# Fitting a minibinder to a DUF6228 family protein

A tryptophan offers its broad ring from a helix of the target, a DUF6228 family protein from Crossiella equi. Nearby strands and loops supply a methionine, a tyrosine and several acidic side chains. The structures and binding effects described here all come from computation, not from experiment.

The target's sequence: MTELTVRCTHAPRRHLTLSERELDDMTLRFCVDVRDDELDVHVHAVEFQPWDIDGLPGLVDGLLADFTGWTGERRWQGEHLDLAATFHSGGHIRLKWTVRPTPPYEDAWELSLFTWVEAGEGLRQLAGDVRAFFDRRR

The 89-residue starting binder: MSVEELFKELEEALDELEKVYKLYKSGKATYQELSKAHREAKKKFKEVLRAMGGDEKYVEKHADLFERMKNYDPEYRSIAREHEEKKRR

Computed backbone of the complex, before any changes:
Amino acid sequence: MTELTVRCTHAPRRHLTLSERELDDMTLRFCVDVRDDELDVHVHAVEFQPWDIDGLPGLVDGLLADFTGWTGERRWQGEHLDLAATFHSGGHIRLKWTVRPTPPYEDAWELSLFTWVEAGEGLRQLAGDVRAFFDRRR
Amino acid sequence: MSVEELFKELEEALDELEKVYKLYKSGKATYQELSKAHREAKKKFKEVLRAMGGDEKYVEKHADLFERMKNYDPEYRSIAREHEEKKRR
């Protein structure tokens, strides 16, 4: 999979897209697009170190394993991309995606976006899509 | 510069980073000093990755350096984010 799109079930025009995937020198590179009605942000040259590549798949697989619910926030922090997840009544999962630029570490901007996914089929689809995008075999 | 010379420079940068981390945790080094030491180590690590061209035998040979970088990078990331969040609040 060379593209991953995460759409918000509560706001269908809101989405985050990972694209232009390249695995080079043990480093995974890709672009991130964040879109909403009045927002269009393109972040290129996002880079995951070898130890980061399994982070998002691992987190989302863990959410899927606990699809009946959890308390508090489940998180994974990469250098350029974070995901935090909270479980809400009725099987509604709120995902907070945070995007950051490549260094410098001081005074850097950041962008956060909330998307919702349903436990069950929605989460299962998300887990599969994330696993495919971050698959080291390409 | 040879791949092995780059690994030597990485080791030196990681040794300096570890020294600065200890000083930072004891209050004797600033966040800016920690940030600089981390950036140097990460720069050297990226140079190593480029030079080794994905040859996994170098990962096995220098497993200790890869493990040190794997441990320091996320820890610094957490510290840096806390520092930036406090500045914004």

The binder meets the target with its second and third helices. Each step edits the parent sequence, the best design up to that point, and is compared with it.

## Around the target's Trp51 and Met26

The first step is R50Q/D73S. The binder's Arg50, on helix 2, has no lasting target contact, while Asp73, on helix 3, lies against the target's Trp51 and hydrogen-bonds to it. Does the binder attach better afterwards? No, it is predicted to attach far less well. No reliable bound structure emerges, and the paired edits leave the cause open.

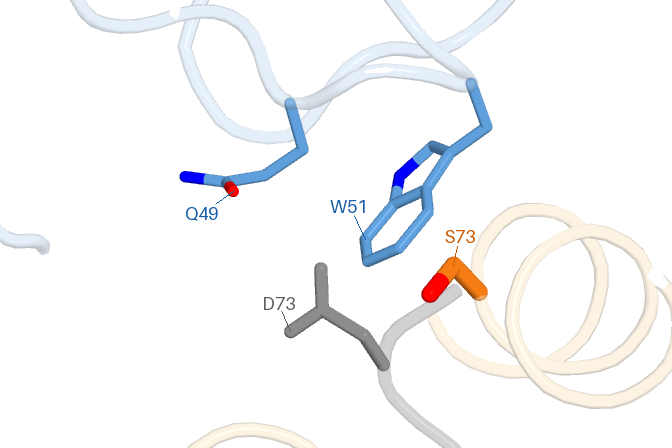
D73S near the target's Gln49 and Trp51, with the old side chain gray, the new one orange and target residues blue. Here and below, any dashes link polar atoms that lie close in one sampled model; some don't hold up in repeat predictions, and the text doesn't count them.

D73N changes only the Trp51 partner, whose negative charge lies near the target's acidic Asp52 and Glu79. How would you describe its impact on binding? Strongly negative, most likely. Again the binder cannot be placed with confidence. Asparagine has nearly the same shape, so the carboxylate probably matters, perhaps as a better acceptor for the tryptophan's ring NH.

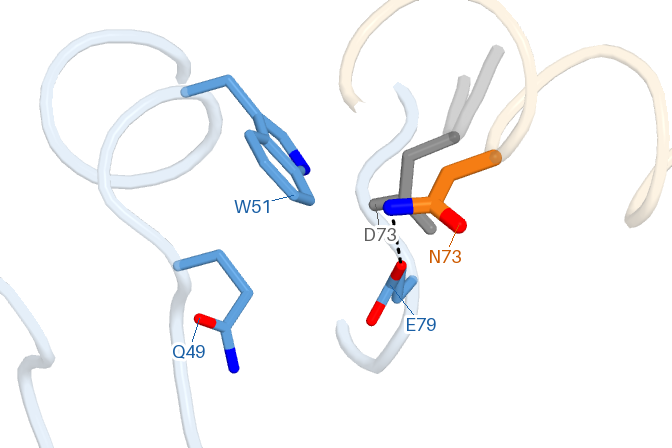
D73N beside the target's Gln49, Trp51 and Glu79.

R50Y puts an aromatic ring in place of the uninvolved arginine on helix 2. Could it weaken the interaction? Yes, it likely does. Tyr50 reaches the target's Met26, but the binder sits differently, so the contact may come at the expense of the original fit.

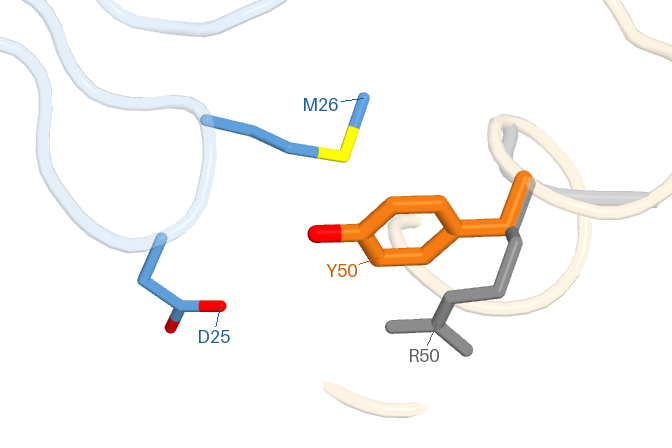
R50Y near the target's Asp25 and Met26, with the old binder laid onto the new pose.

D73G removes the side chain that bonds to the target's Trp51. Is it harmful or helpful? Very harmful, the prediction says, and no dependable binding mode appears. Glycine suits helices poorly, but the simplest reading of all three replacements is that this position needs its aspartate. The starting sequence remains the parent.

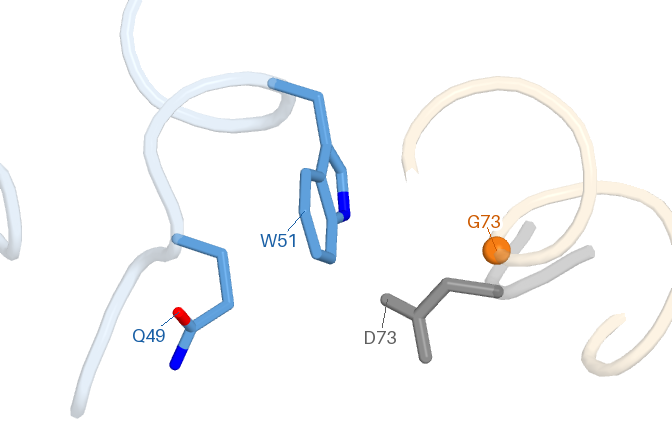
D73G beside the target's Gln49 and Trp51.

## The target's loops at Glu79 and Tyr105

S35A changes a helix 2 serine that makes no regular contact with the target. Does the binder now attach better? Yes, it is predicted to, and the edit joins the parent sequence. Ala35 only grazes the target's Tyr105, which explains little. Alanine's greater preference for helices may contribute.

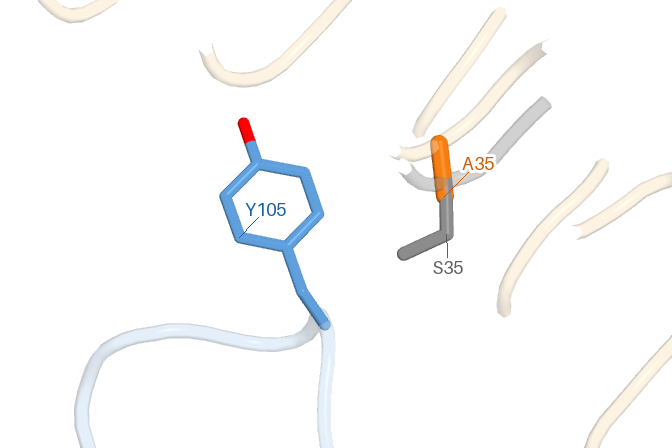
S35A near the target's Tyr105.

R77Y replaces a helix 3 arginine that forms a salt bridge with the target's Asp52, hydrogen-bonds to its Gln77 backbone and rests against Gly78 and Glu79. What is the impact on binding? Negligible, most likely, so the parent stays. The ring covers the target's Gln77, Gly78, Glu79, Pro103 and Pro104. That may just offset the lost polar bonds, including a salt bridge from the binder's Lys46 to the target's Glu47.

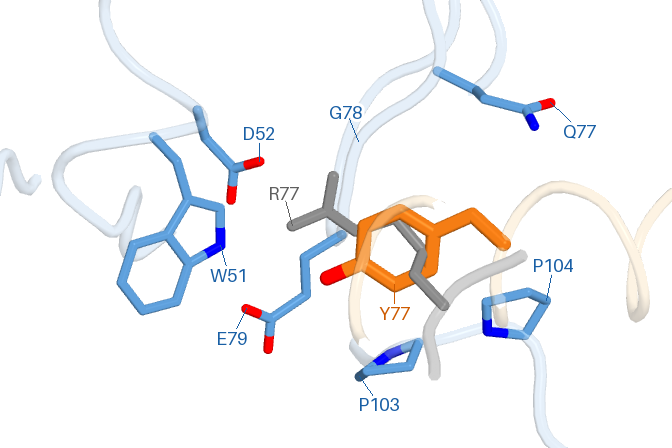
R77Y among the target's Asp52, Gln77, Gly78, Glu79, Pro103 and Pro104.

Y76F/E84R alters helix 3 twice. Tyr76 leans on the target's Tyr105, and Glu84 sits near the like-charged target Asp107. Could the pair weaken the interaction? Unlikely; it should strengthen it, and both edits are carried forward. Phe76 keeps the ring contact, while Arg84 pairs with the target's Glu110 and hydrogen-bonds to the backbone of Pro104, Glu106 and Ala108. Elsewhere, the binder's Arg39 gains a salt bridge to Glu106. Reversing a charge beside an acidic loop is a plausible benefit, though neither edit is tested alone.

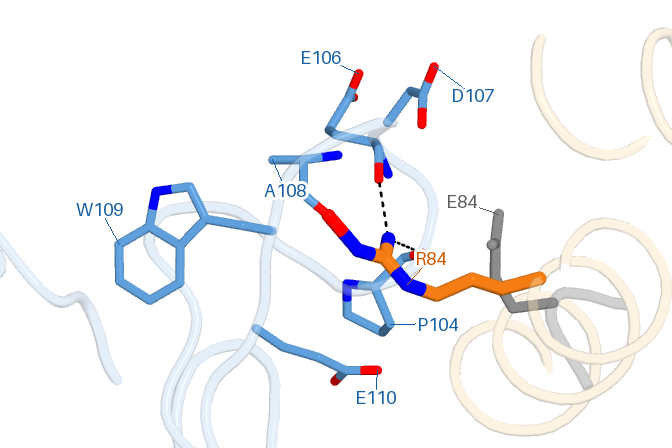
E84R beside the target's Pro104, Glu106, Asp107, Ala108 and Glu110.

## Along the binder's third helix

In K70R/R88Y, the outgoing lysine touches the target's Trp51 and the outgoing arginine forms a salt bridge with its Glu110. Is this harmful or helpful? Neither, by prediction, and the parent is unchanged. Arg70 still meets Trp51. Tyr88 hydrogen-bonds to the target's Asp107, which also gains a salt bridge from the binder's Lys87, while Arg84 loses its bond to Pro104. These exchanges may cancel.

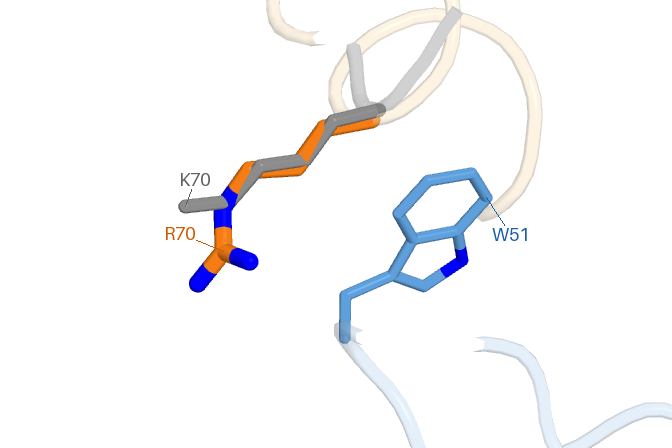
K70R beside the target's Trp51.

P74Q replaces a proline in helix 3 that only brushes the target's Trp51. Does attachment improve? Yes, the modelled binder attaches better, and the edit enters the parent sequence. Gln74 has no persistent target contact and a few contacts elsewhere vanish, so the interface offers no explanation. Proline lacks the backbone NH used in helical hydrogen bonding, and replacing it may steady the helix beside Asp73.

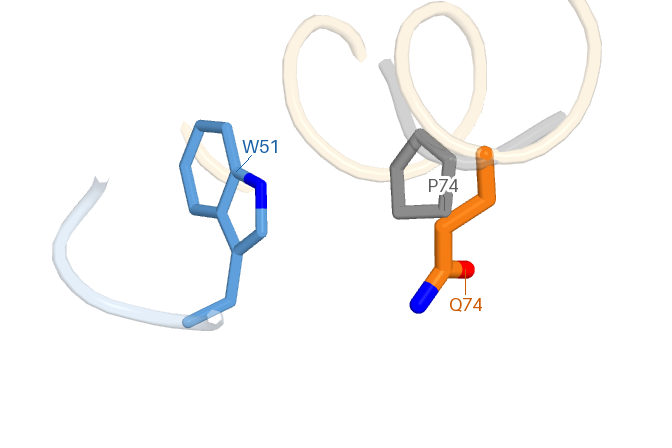
P74Q near the target's Trp51.

R81K shortens a basic side chain that now makes only glancing contact with the target's Gln77. How does it affect binding? Negligibly, most likely, and it is not kept. Lysine touches Gln77 just as lightly and preserves the charge, so little seems to change.

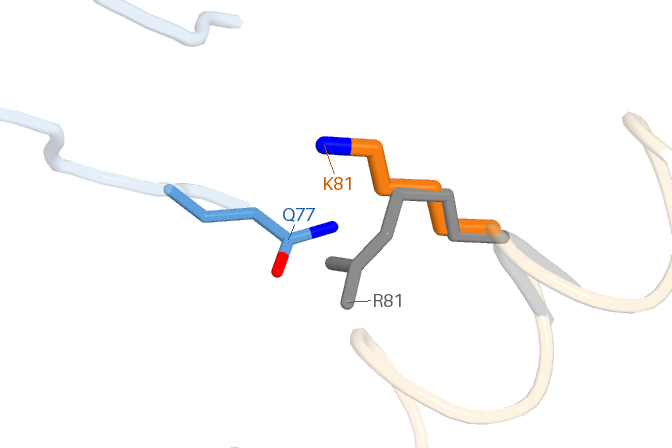
R81K near the target's Gln77.

S78A changes a binder serine that stays clear of the target. Could it weaken the interaction? Unlikely; binding should stay similar, and the parent keeps its serine. Alanine makes no lasting contact either. Evidently a helix-friendly residue does not bring a predicted gain everywhere.

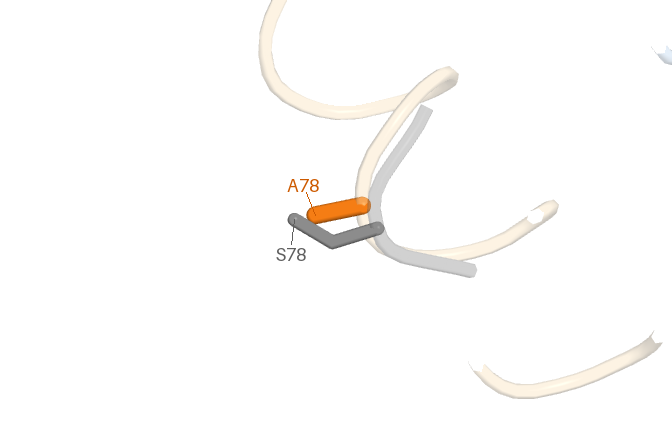
S78A, with no target residue close enough to be drawn.

## Across both helices, from the target's Glu106 to its Glu47

R39Q neutralizes the helix 2 arginine that pairs with the target's Glu106. Harmful or helpful? Harmful, according to the prediction, so Arg39 stays. Glutamine merely skims the target's Tyr105, and the binder's Phe76 loses contact with that ring. The arginine probably supplies both charge and reach at this loop.

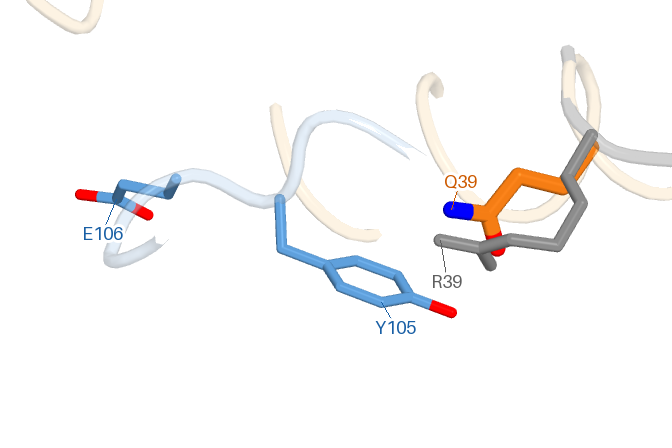
R39Q near the target's Tyr105 and Glu106.

R77I removes the arginine that still bonds to the target's Asp52 and Gln77 backbone and touches Gly78. Does the binder attach better? No, it is expected to attach about as before, and the edit is left behind. Isoleucine rests on the target's Gly78 and Glu79, while the binder's Arg81 gains a salt bridge to the target's Asp82. The old polar bonds seem replaceable.

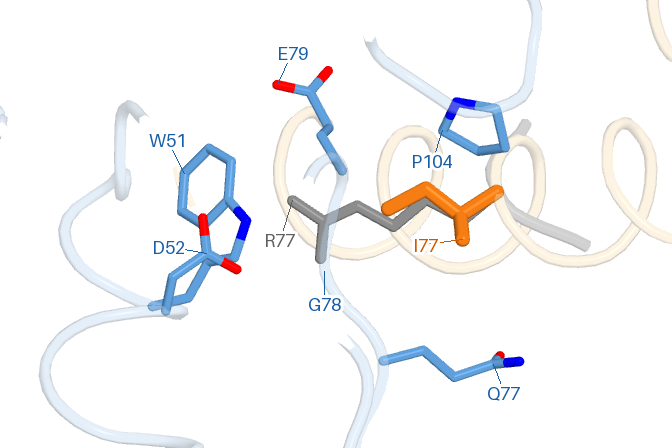
R77I among the target's Asp52, Gln77, Gly78 and Glu79.

L49F/F76T enlarges a helix 2 leucine that contacts the target's Met26 and shrinks the helix 3 ring that contacts its Tyr105. What is the impact on binding? Negative, most likely, and the parent stands. Phe49 spreads over the target's Asp25, Met26 and Pro50, and Thr76 still reaches Tyr105, so the contacts show no obvious loss. Phenylalanine may crowd its site, or threonine may cover less surface and suit the helix less well. The two cannot be separated.

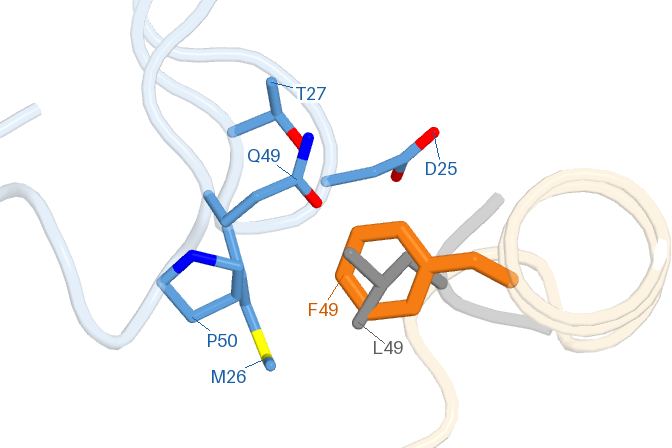
L49F beside the target's Asp25, Met26 and Pro50.

R77Y returns, in a parent that has since acquired Y76F/E84R and P74Q. It again gives up the arginine's bonds to the target's Asp52 and Gln77. Could it weaken the interaction? Unlikely; this time it should strengthen it, and it joins the parent sequence.

Tyr77 lies across the target's Gln77, Gly78, Glu79 and Pro104. The binder's Tyr31 gains a hydrogen bond to the Pro104 backbone and Lys46 a salt bridge to Glu79, though Leu49 leaves Met26. The intervening edits may seat the ring better, and isoleucine may have been too small to span both loops. An edit's value can depend on its neighbors.

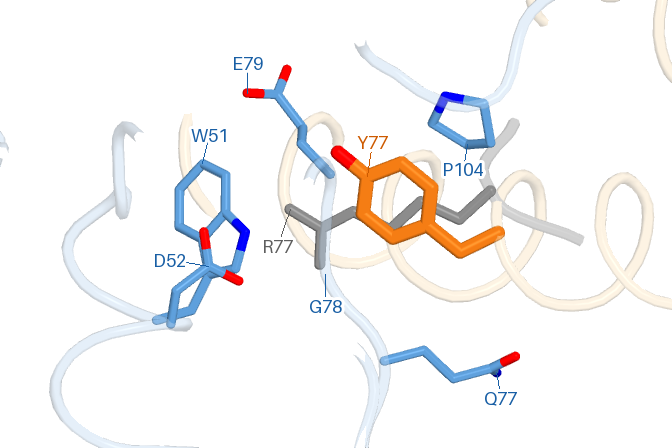
R77Y among the target's Asp52, Gln77, Gly78, Glu79 and Pro104.

K46M replaces the helix 2 lysine that now bridges the target's Glu47 and Glu79. Is it harmful or helpful? Harmful, in the computed complex, and it is not kept. Methionine makes only faint contact with the target's Thr27, Glu47 and Gln49. It has a similar length but no charge, so the lost salt bridges are the likely cause.

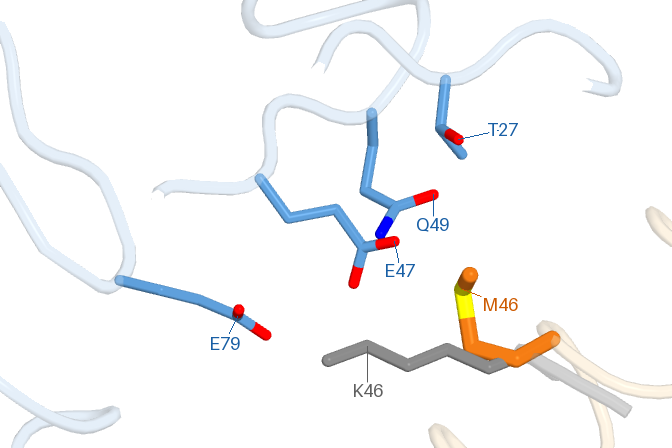
K46M near the target's Thr27, Glu47, Gln49 and Glu79.

## What the target wants

The best design carries S35A/P74Q/Y76F/R77Y/E84R. It is predicted to bind far better than the start, with a confidently modelled interface.

Its sequence: MSVEELFKELEEALDELEKVYKLYKSGKATYQELAKAHREAKKKFKEVLRAMGGDEKYVEKHADLFERMKNYDQEFYSIAREHREKKRR

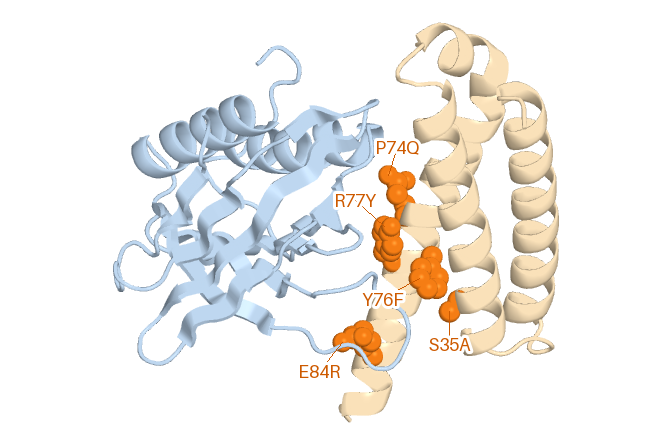
The whole final complex, with the target pale blue, the binder pale orange and the side chains that differ from the start as orange spheres.

The predictions favor keeping the binder's Asp73 hydrogen-bonded to the target's Trp51, with the binder's Phe45, Met69 and Lys70 around the ring. They favor positive charges facing the target's acids: Lys42 and Lys46 toward Glu79, Lys46 also toward Glu47, and Arg84 toward Glu110. Arg88 reaches Glu110 too, but seems more replaceable.

At the target's Pro104 and Tyr105, the favored binder offers aromatic rings at 76 and, given the other edits, at 77. It also keeps the long Arg39, which ends up against Tyr105. At the margins, alanine at 35 and glutamine at 74 are preferred, perhaps for the sake of the helices.

The predictions argue against replacing Asp73, even with asparagine, and against neutralizing Arg39 or Lys46. They also disfavor tyrosine at 50, and phenylalanine at 49 combined with threonine at 76, although both designs add contacts at or around the target's Met26.